Nanobody substitutions at an acidic helix and loop of RimP

A tryptophan, set in a loop beside a pair of glutamates and a proline, marks this site on RimP, a bacterial ribosome maturation factor. The preceding helix, bearing two aspartates, completes the surface. All structures and binding changes here came from a model's prediction of each interface, and none was measured.

Target sequence: MNLRIQEIISDVEALAEPLLNFEGMRLIDVEYQRERKGWVLRLFIDKQGGVTLGDCAIISSQLGDLLDAKMAWEEPYHLEISSPGLDRPLTKPKHFIYFKGRPAIIKTNRLVEGKKYLKGVLAGFSEGVVTLLVDDQPVAIPYETIVKAHLDWGPP

Starting nanobody: QVQLVESGGSLVQPGGSLRLSCAASGRTSSINAMGWFRQAPGKEREFVAAISWSGTYTNYADSAKGRFTLSRDNTKNTVYLQMNSLKPDDTAVYYCAAMEYRGSPGHPEFYDYWGQGTQVTVSS

Modelled complex:
Amino acid sequence: MNLRIQEIISDVEALAEPLLNFEGMRLIDVEYQRERKGWVLRLFIDKQGGVTLGDCAIISSQLGDLLDAKMAWEEPYHLEISSPGLDRPLTKPKHFIYFKGRPAIIKTNRLVEGKKYLKGVLAGFSEGVVTLLVDDQPVAIPYETIVKAHLDWGPP
Amino acid sequence: QVQLVESGGSLVQPGGSLRLSCAASGRTSSINAMGWFRQAPGKEREFVAAISWSGTYTNYADSAKGRFTLSRDNTKNTVYLQMNSLKPDDTAVYYCAAMEYRGSPGHPEFYDYWGQGTQVTVSS
């Protein structure tokens, strides 16, 4: 993976974040990669109360116009706006902050409170520690012990 | 499968004004932006102005800023280029273009559909 892709992702984040925040949304992640149909720029967003298909359509139009106007693209691209699914993977420290208050499942590589699989409500992330409310009791999970984590809604 | 038809090209005197129109038809729901380019004899095609399909963002070449205004009629799938304070250097064939795939509006390689062009001549 080259520095040019990371520069594009960084520039997109800088432009997209203010636009999304103004609309009451948060930018979760950005991917930019070559796929079968061409270059795809994929933004993952979230909104309190849930992201609708209409939200995705409006943001796709507004953000696409902004990125086209403000960036120096070298290749045509497809813009995709996605919201987290019910089983959204939590792969970055910022995800544990963004999804505070949401149910999650966390798998660790060491026992935490006697378990390697913990279900609860995300209560925060600070100084390398995820706090999970298990039966309304805080459990501290060191981030470095987490092997997998995802939101706990199950598929529909 | 978008068709673009330019109109409004004419002979005008320096300092005059002219309004170009570009009507889009066909699969217009796929358009993300429309732009104007121009080509003078013996020169490369150059960017003039572009407008996002929503109308929110406009981009102008330095040669057009302050003199040209691009607007969109959302009821007719038509964009207009109002050209004021015309100079002999503005003489060219003006081409309308539409962008289906996203990219930078100042570069012709990002536009997927092109009109036939309309001649603008500024001469005293």

Numbering runs sequentially along each chain. The nanobody's CDR2 lay against the target helix around Asp65 and Ala69, while CDR3 reached from Asp68 across the loop containing Trp73. Each variant was built on the current lead, initially the starting nanobody, and compared with it.

Gly103Met and Pro105Asn, made together in CDR3, gave a much poorer predicted binder. Gly103 had hydrogen bonded through its backbone to the target's Asp68, and Pro105 had rested against the same residue. The variant could not be placed reliably. Glycine and proline both shape loops, so CDR3 may have lost its conformation, though neither substitution could be blamed individually.

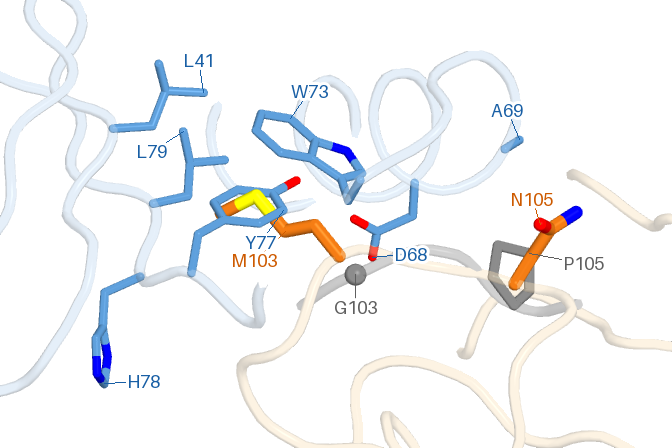
Gly103Met and Pro105Asn overlaid on the earlier pose near target Asp68 and Trp73, with old side chains gray, new ones orange and target residues blue. The close-ups each come from a single predicted structure, whose polar contacts are dashed; some don't hold up in repeat predictions, and the text doesn't count them.

Phe110Gly, later in CDR3, was expected to reduce affinity. The phenylalanine had covered the target loop from Trp73 through Pro76. No dependable pose emerged with glycine, which presumably left that surface without a nonpolar partner.

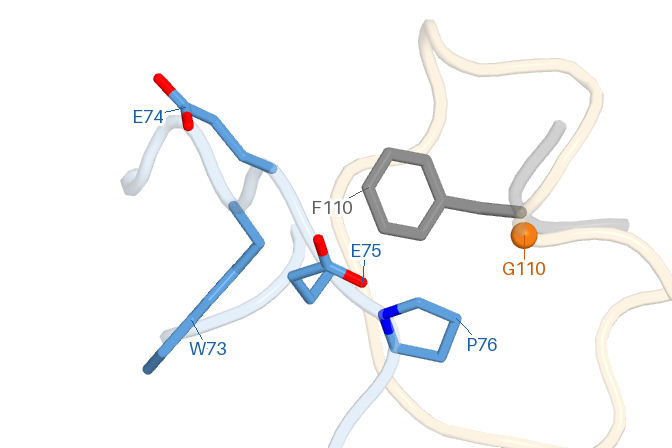
Phe110Gly beside target Trp73, Glu74, Glu75 and Pro76.

With Ser104Gly in CDR3, predicted binding was greatly reduced. The serine had hydrogen bonded to the backbone of the target's Met71 and Trp73 and packed against Trp73. The variant's placement was uncertain, but losing the hydroxyl and gaining flexibility could both have loosened this attachment.

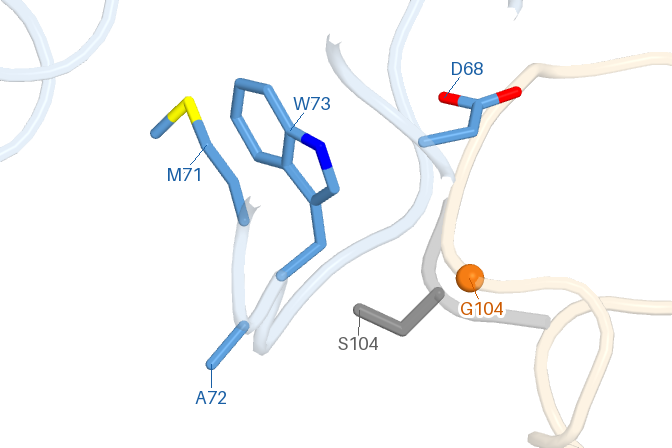
Ser104Gly near target Met71, Ala72 and Trp73.

Arg102Tyr, also in CDR3, was strongly disfavored by the calculation. The arginine had formed salt bridges with the target's Asp65 and Asp68, packed against Gly64, Asp68 and Tyr77, and hydrogen bonded to the backbone of Gly64. Its own backbone paired with that of Tyr77. Tyrosine gave no trustworthy pose, perhaps because its long, rigid ring did not fit between helix and loop.

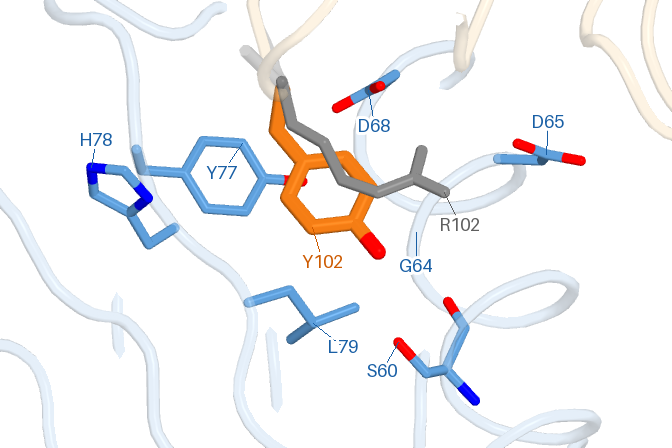
Arg102Tyr overlaid on the earlier pose among target Gly64, Asp65, Asp68 and Tyr77.

The CDR2 variant Ser54Phe was predicted to bind far more weakly. Ser54 had hydrogen bonded to the target's Asp65. The model could not settle on a complex, and a bulky nonpolar ring was plausibly a poor neighbor for that carboxylate.

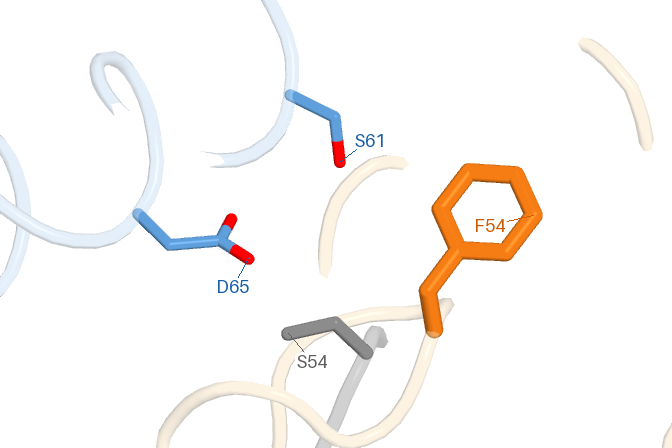
Ser54Phe near target Ser61 and Asp65.

Combining Tyr57Trp in CDR2 with Arg102Asn in CDR3 sharply reduced predicted binding. Tyr57 had lain along the target's Asp65, Leu66 and Ala69. Tryptophan enlarged that ring, while asparagine lacked the reach and charge that arginine had offered the aspartates. With no reliable pose, their effects could not be separated.

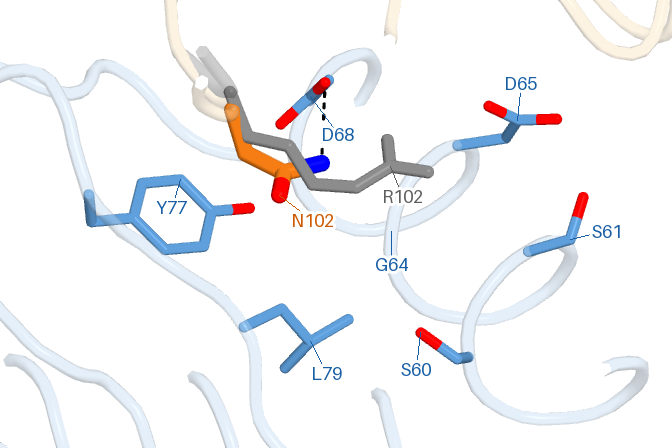
Arg102Asn near target Gly64, Asp65, Asp68 and Tyr77.

Phe110Met in CDR3 produced a better predicted binder and became the current lead. Methionine covered the same target residues, Trp73 through Pro76, while the nanobody's Pro105 lost contact with Asp68. The contacts did not explain the gain, although a flexible nonpolar chain may have followed the loop's contour more closely than a ring. Together with the glycine variant, this suggested a need for bulk that did not have to be aromatic.

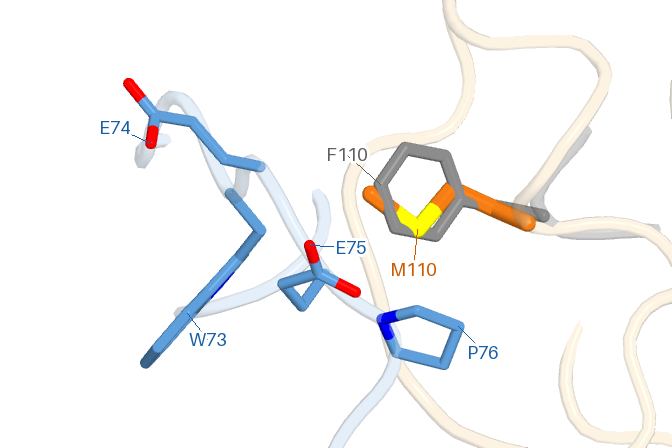
Phe110Met against target Trp73, Glu74, Glu75 and Pro76.

Ser52Asp in CDR2 was expected to reduce affinity severely. The serine had sat against the target's Asp65, so the substitution would have brought like charges together. Repulsion was a reasonable inference, though no credible pose was available to support it.

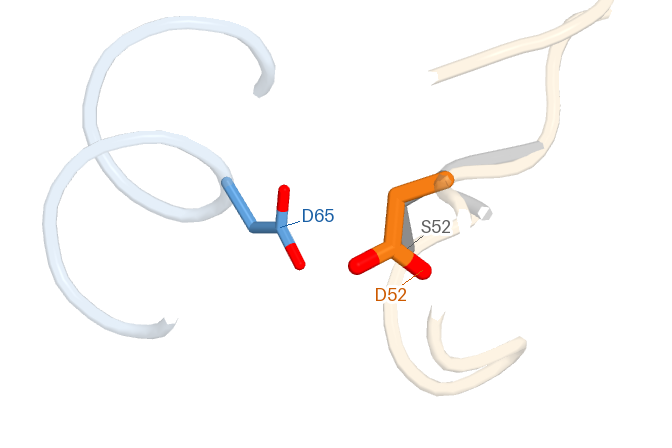
Ser52Asp overlaid on the earlier pose beside target Asp65.

The CDR3 pair Tyr101Lys and His107Arg was favored by the calculation, and both were carried forward. Tyr101 had packed against the target's His78, and lysine kept that contact while adding Pro76. His107 had only grazed Trp73, whereas arginine hydrogen bonded to its backbone and lay against Glu74. The nanobody's Asn59 lost its hydrogen bond to the backbone of Ala69. Added positive charge probably suited the acidic loop, but the credit belonged to the pair.

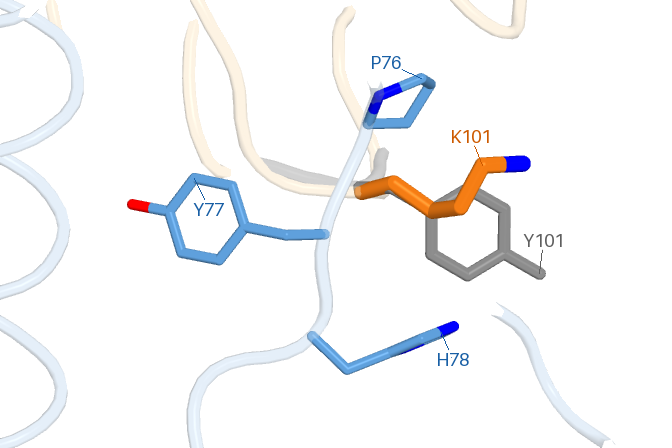
Tyr101Lys beside target Pro76, Tyr77 and His78.

Ser52Ala in CDR2 with Arg102Val in CDR3 made a far poorer predicted binder. Alanine removed a hydroxyl beside the target's Asp65, and short, branched valine could offer neither aspartate a polar side-chain contact. The pose was unresolved, and either substitution might have been responsible.

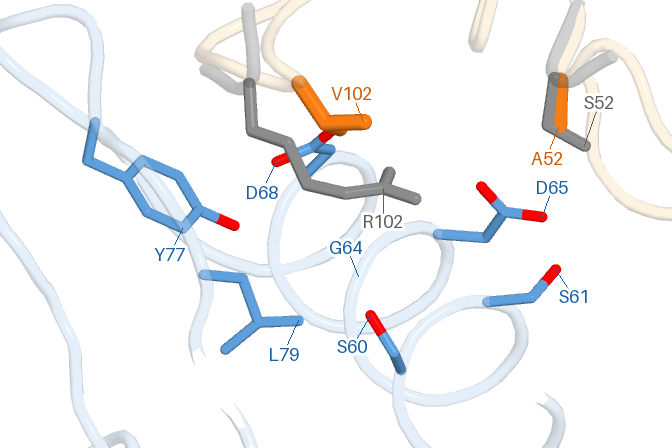
Arg102Val and Ser52Ala overlaid on the earlier pose near target Asp65, Asp68 and Tyr77.

Arg102His alone left predicted binding essentially unchanged, and the current lead kept its arginine. Histidine gave up the salt bridges and the hydrogen bond to the target's Gly64, but hydrogen bonded to Asp68. It preserved the packing against Gly64, Asp68 and Tyr77 and the backbone pairing with Tyr77. Fit and a well-placed polar group therefore seemed to matter more here than a full charge, and the larger tyrosine may have missed on both.

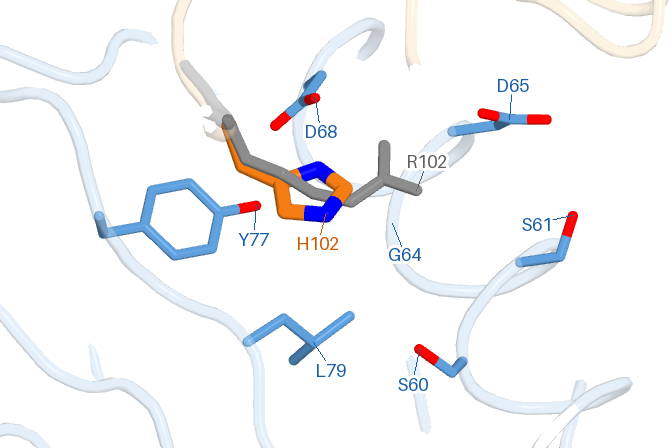
Arg102His among target Gly64, Asp65, Asp68 and Tyr77.

The double CDR2 variant Ser52Arg and Tyr57Arg was predicted to bind much more weakly. Arg52 made a salt bridge with the target's Asp68 in place of the serine's contact with Asp65, and the nanobody's Thr56 gained a hydrogen bond to Asp65. Arg57, however, found no stable partner, abandoning the tyrosine's packing along the helix. That loss may have outweighed the new polar contacts, or Arg52 may itself have been too large.

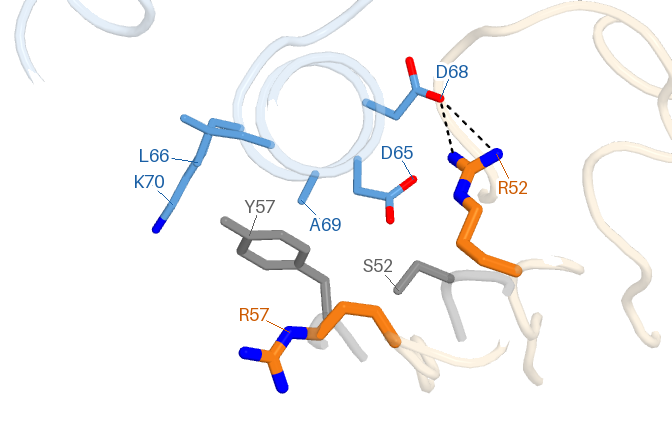
Ser52Arg and Tyr57Arg near target Asp65, Leu66, Asp68, Ala69 and Lys70.

Met99Lys, near the start of CDR3, was expected to enhance affinity and entered the current lead. Methionine had scarcely reached the target's Asp68, while lysine formed a salt bridge with it, the likely source of the gain. The nanobody's Asn59 also recovered its bond to the Ala69 backbone. Meanwhile, Ser54 lost its hydrogen bond to Asp65, Lys101 left His78, and Arg102 stopped packing against Asp68 but kept that salt bridge. The Ser54 bond thus looked dispensable, pointing to bulk as the earlier problem with phenylalanine there.

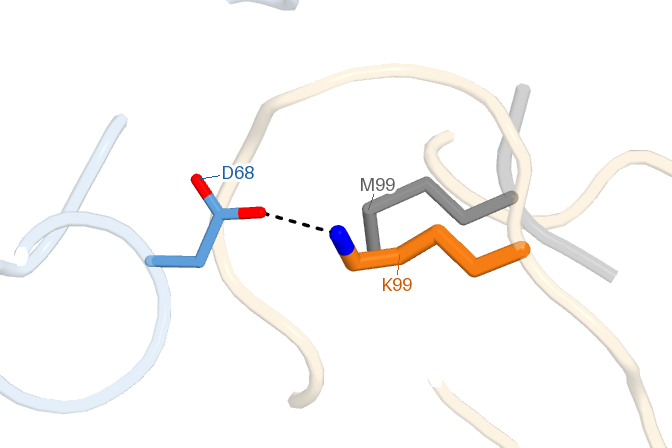
Met99Lys beside target Asp68.

Predicted binding was about the same after Arg107Tyr in CDR3, so arginine stayed. Tyrosine lost the hydrogen bond to the backbone of the target's Trp73 and only brushed that residue. The bond apparently contributed little, which hinted, without proving it, that Lys101 had driven the earlier paired gain.

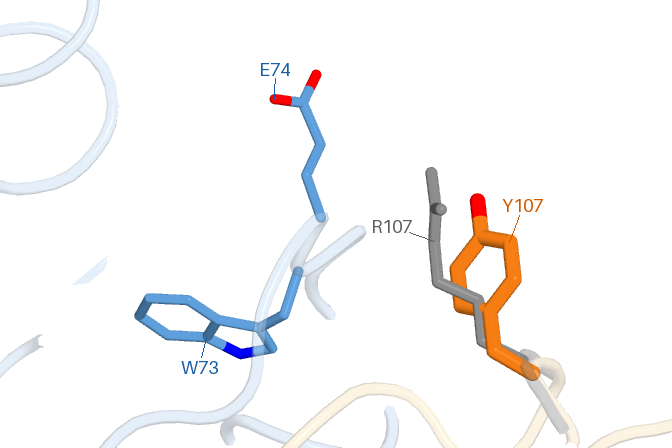
Arg107Tyr near target Trp73 and Glu74.

Gly103Trp in CDR3 was heavily disfavored by the calculation. Tryptophan kept the backbone hydrogen bond to the target's Asp68 and added packing against Glu74, Glu75 and Pro76. Its neighbors lost ground, however: Lys101 came away from Pro76, Ser104 no longer packed against Trp73, and Met110 left Glu75. The ring seemed to crowd out existing contacts, consistent with the earlier variant carrying methionine here.

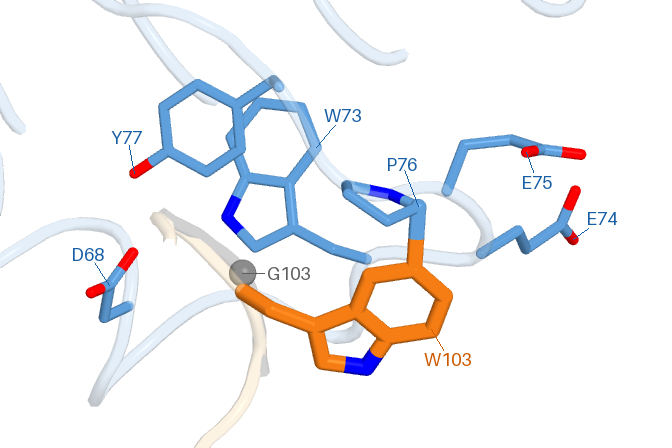
Gly103Trp near target Asp68 and the loop from Trp73 to Tyr77.

Tyr57Val in CDR2 with Lys101Leu in CDR3 greatly reduced predicted binding. Tyrosine had spanned the target's Asp65, Leu66, Ala69 and Lys70, whereas valine reached only Asp65. Leucine retained the contact with Pro76 but removed a charge near the acidic loop. The nanobody's Arg102 and Pro105 regained packing against Asp68, while Ser104 lost its packing against Trp73. Poorer coverage of the helix was a plausible cause, though the lost charge could also have contributed.

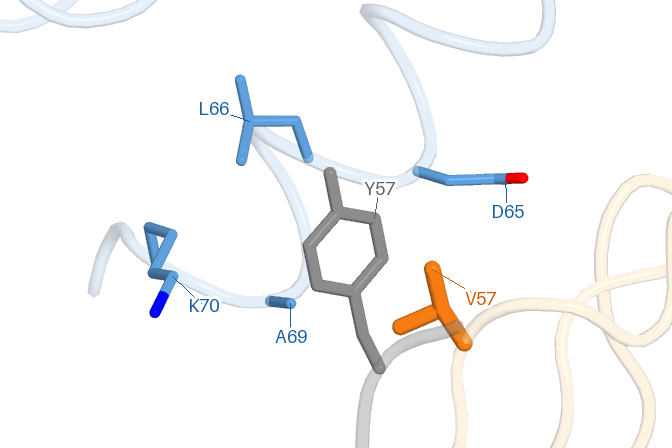
Tyr57Val beside target Asp65, Leu66, Ala69 and Lys70.

The best design overall carried Met99Lys, Tyr101Lys, His107Arg and Phe110Met. It was a far better predicted binder than the starting nanobody, with a confidently modelled interface.

Final nanobody: QVQLVESGGSLVQPGGSLRLSCAASGRTSSINAMGWFRQAPGKEREFVAAISWSGTYTNYADSAKGRFTLSRDNTKNTVYLQMNSLKPDDTAVYYCAAKEKRGSPGRPEMYDYWGQGTQVTVSS

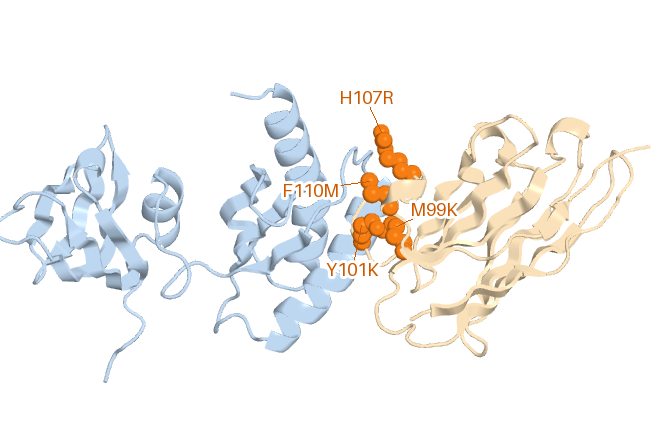
The final complex, with RimP pale blue, the nanobody pale orange and side chains differing from the start as orange spheres.

The predictions favored a binder that met the target's Asp65 and Asp68 with well-placed basic or polar groups: lysine at nanobody position 99, and arginine or histidine at 102, whose backbone paired with the target's Tyr77. Along the target's Trp73 to Pro76 loop, they favored serine at 104 and a flexible nonpolar side chain at 110. Lysine at 101 was supported only as part of a pair, and 107 accepted arginine or tyrosine. Tyr57 appeared worth keeping to cover the helix, although it was never changed alone. The calculations argued against an acid at 52, large rings at 54, 102 or 103, and glycine at 104 or 110. Positive charge seemed to help where it preserved the existing packing, with Ser52 and Gly103 left small.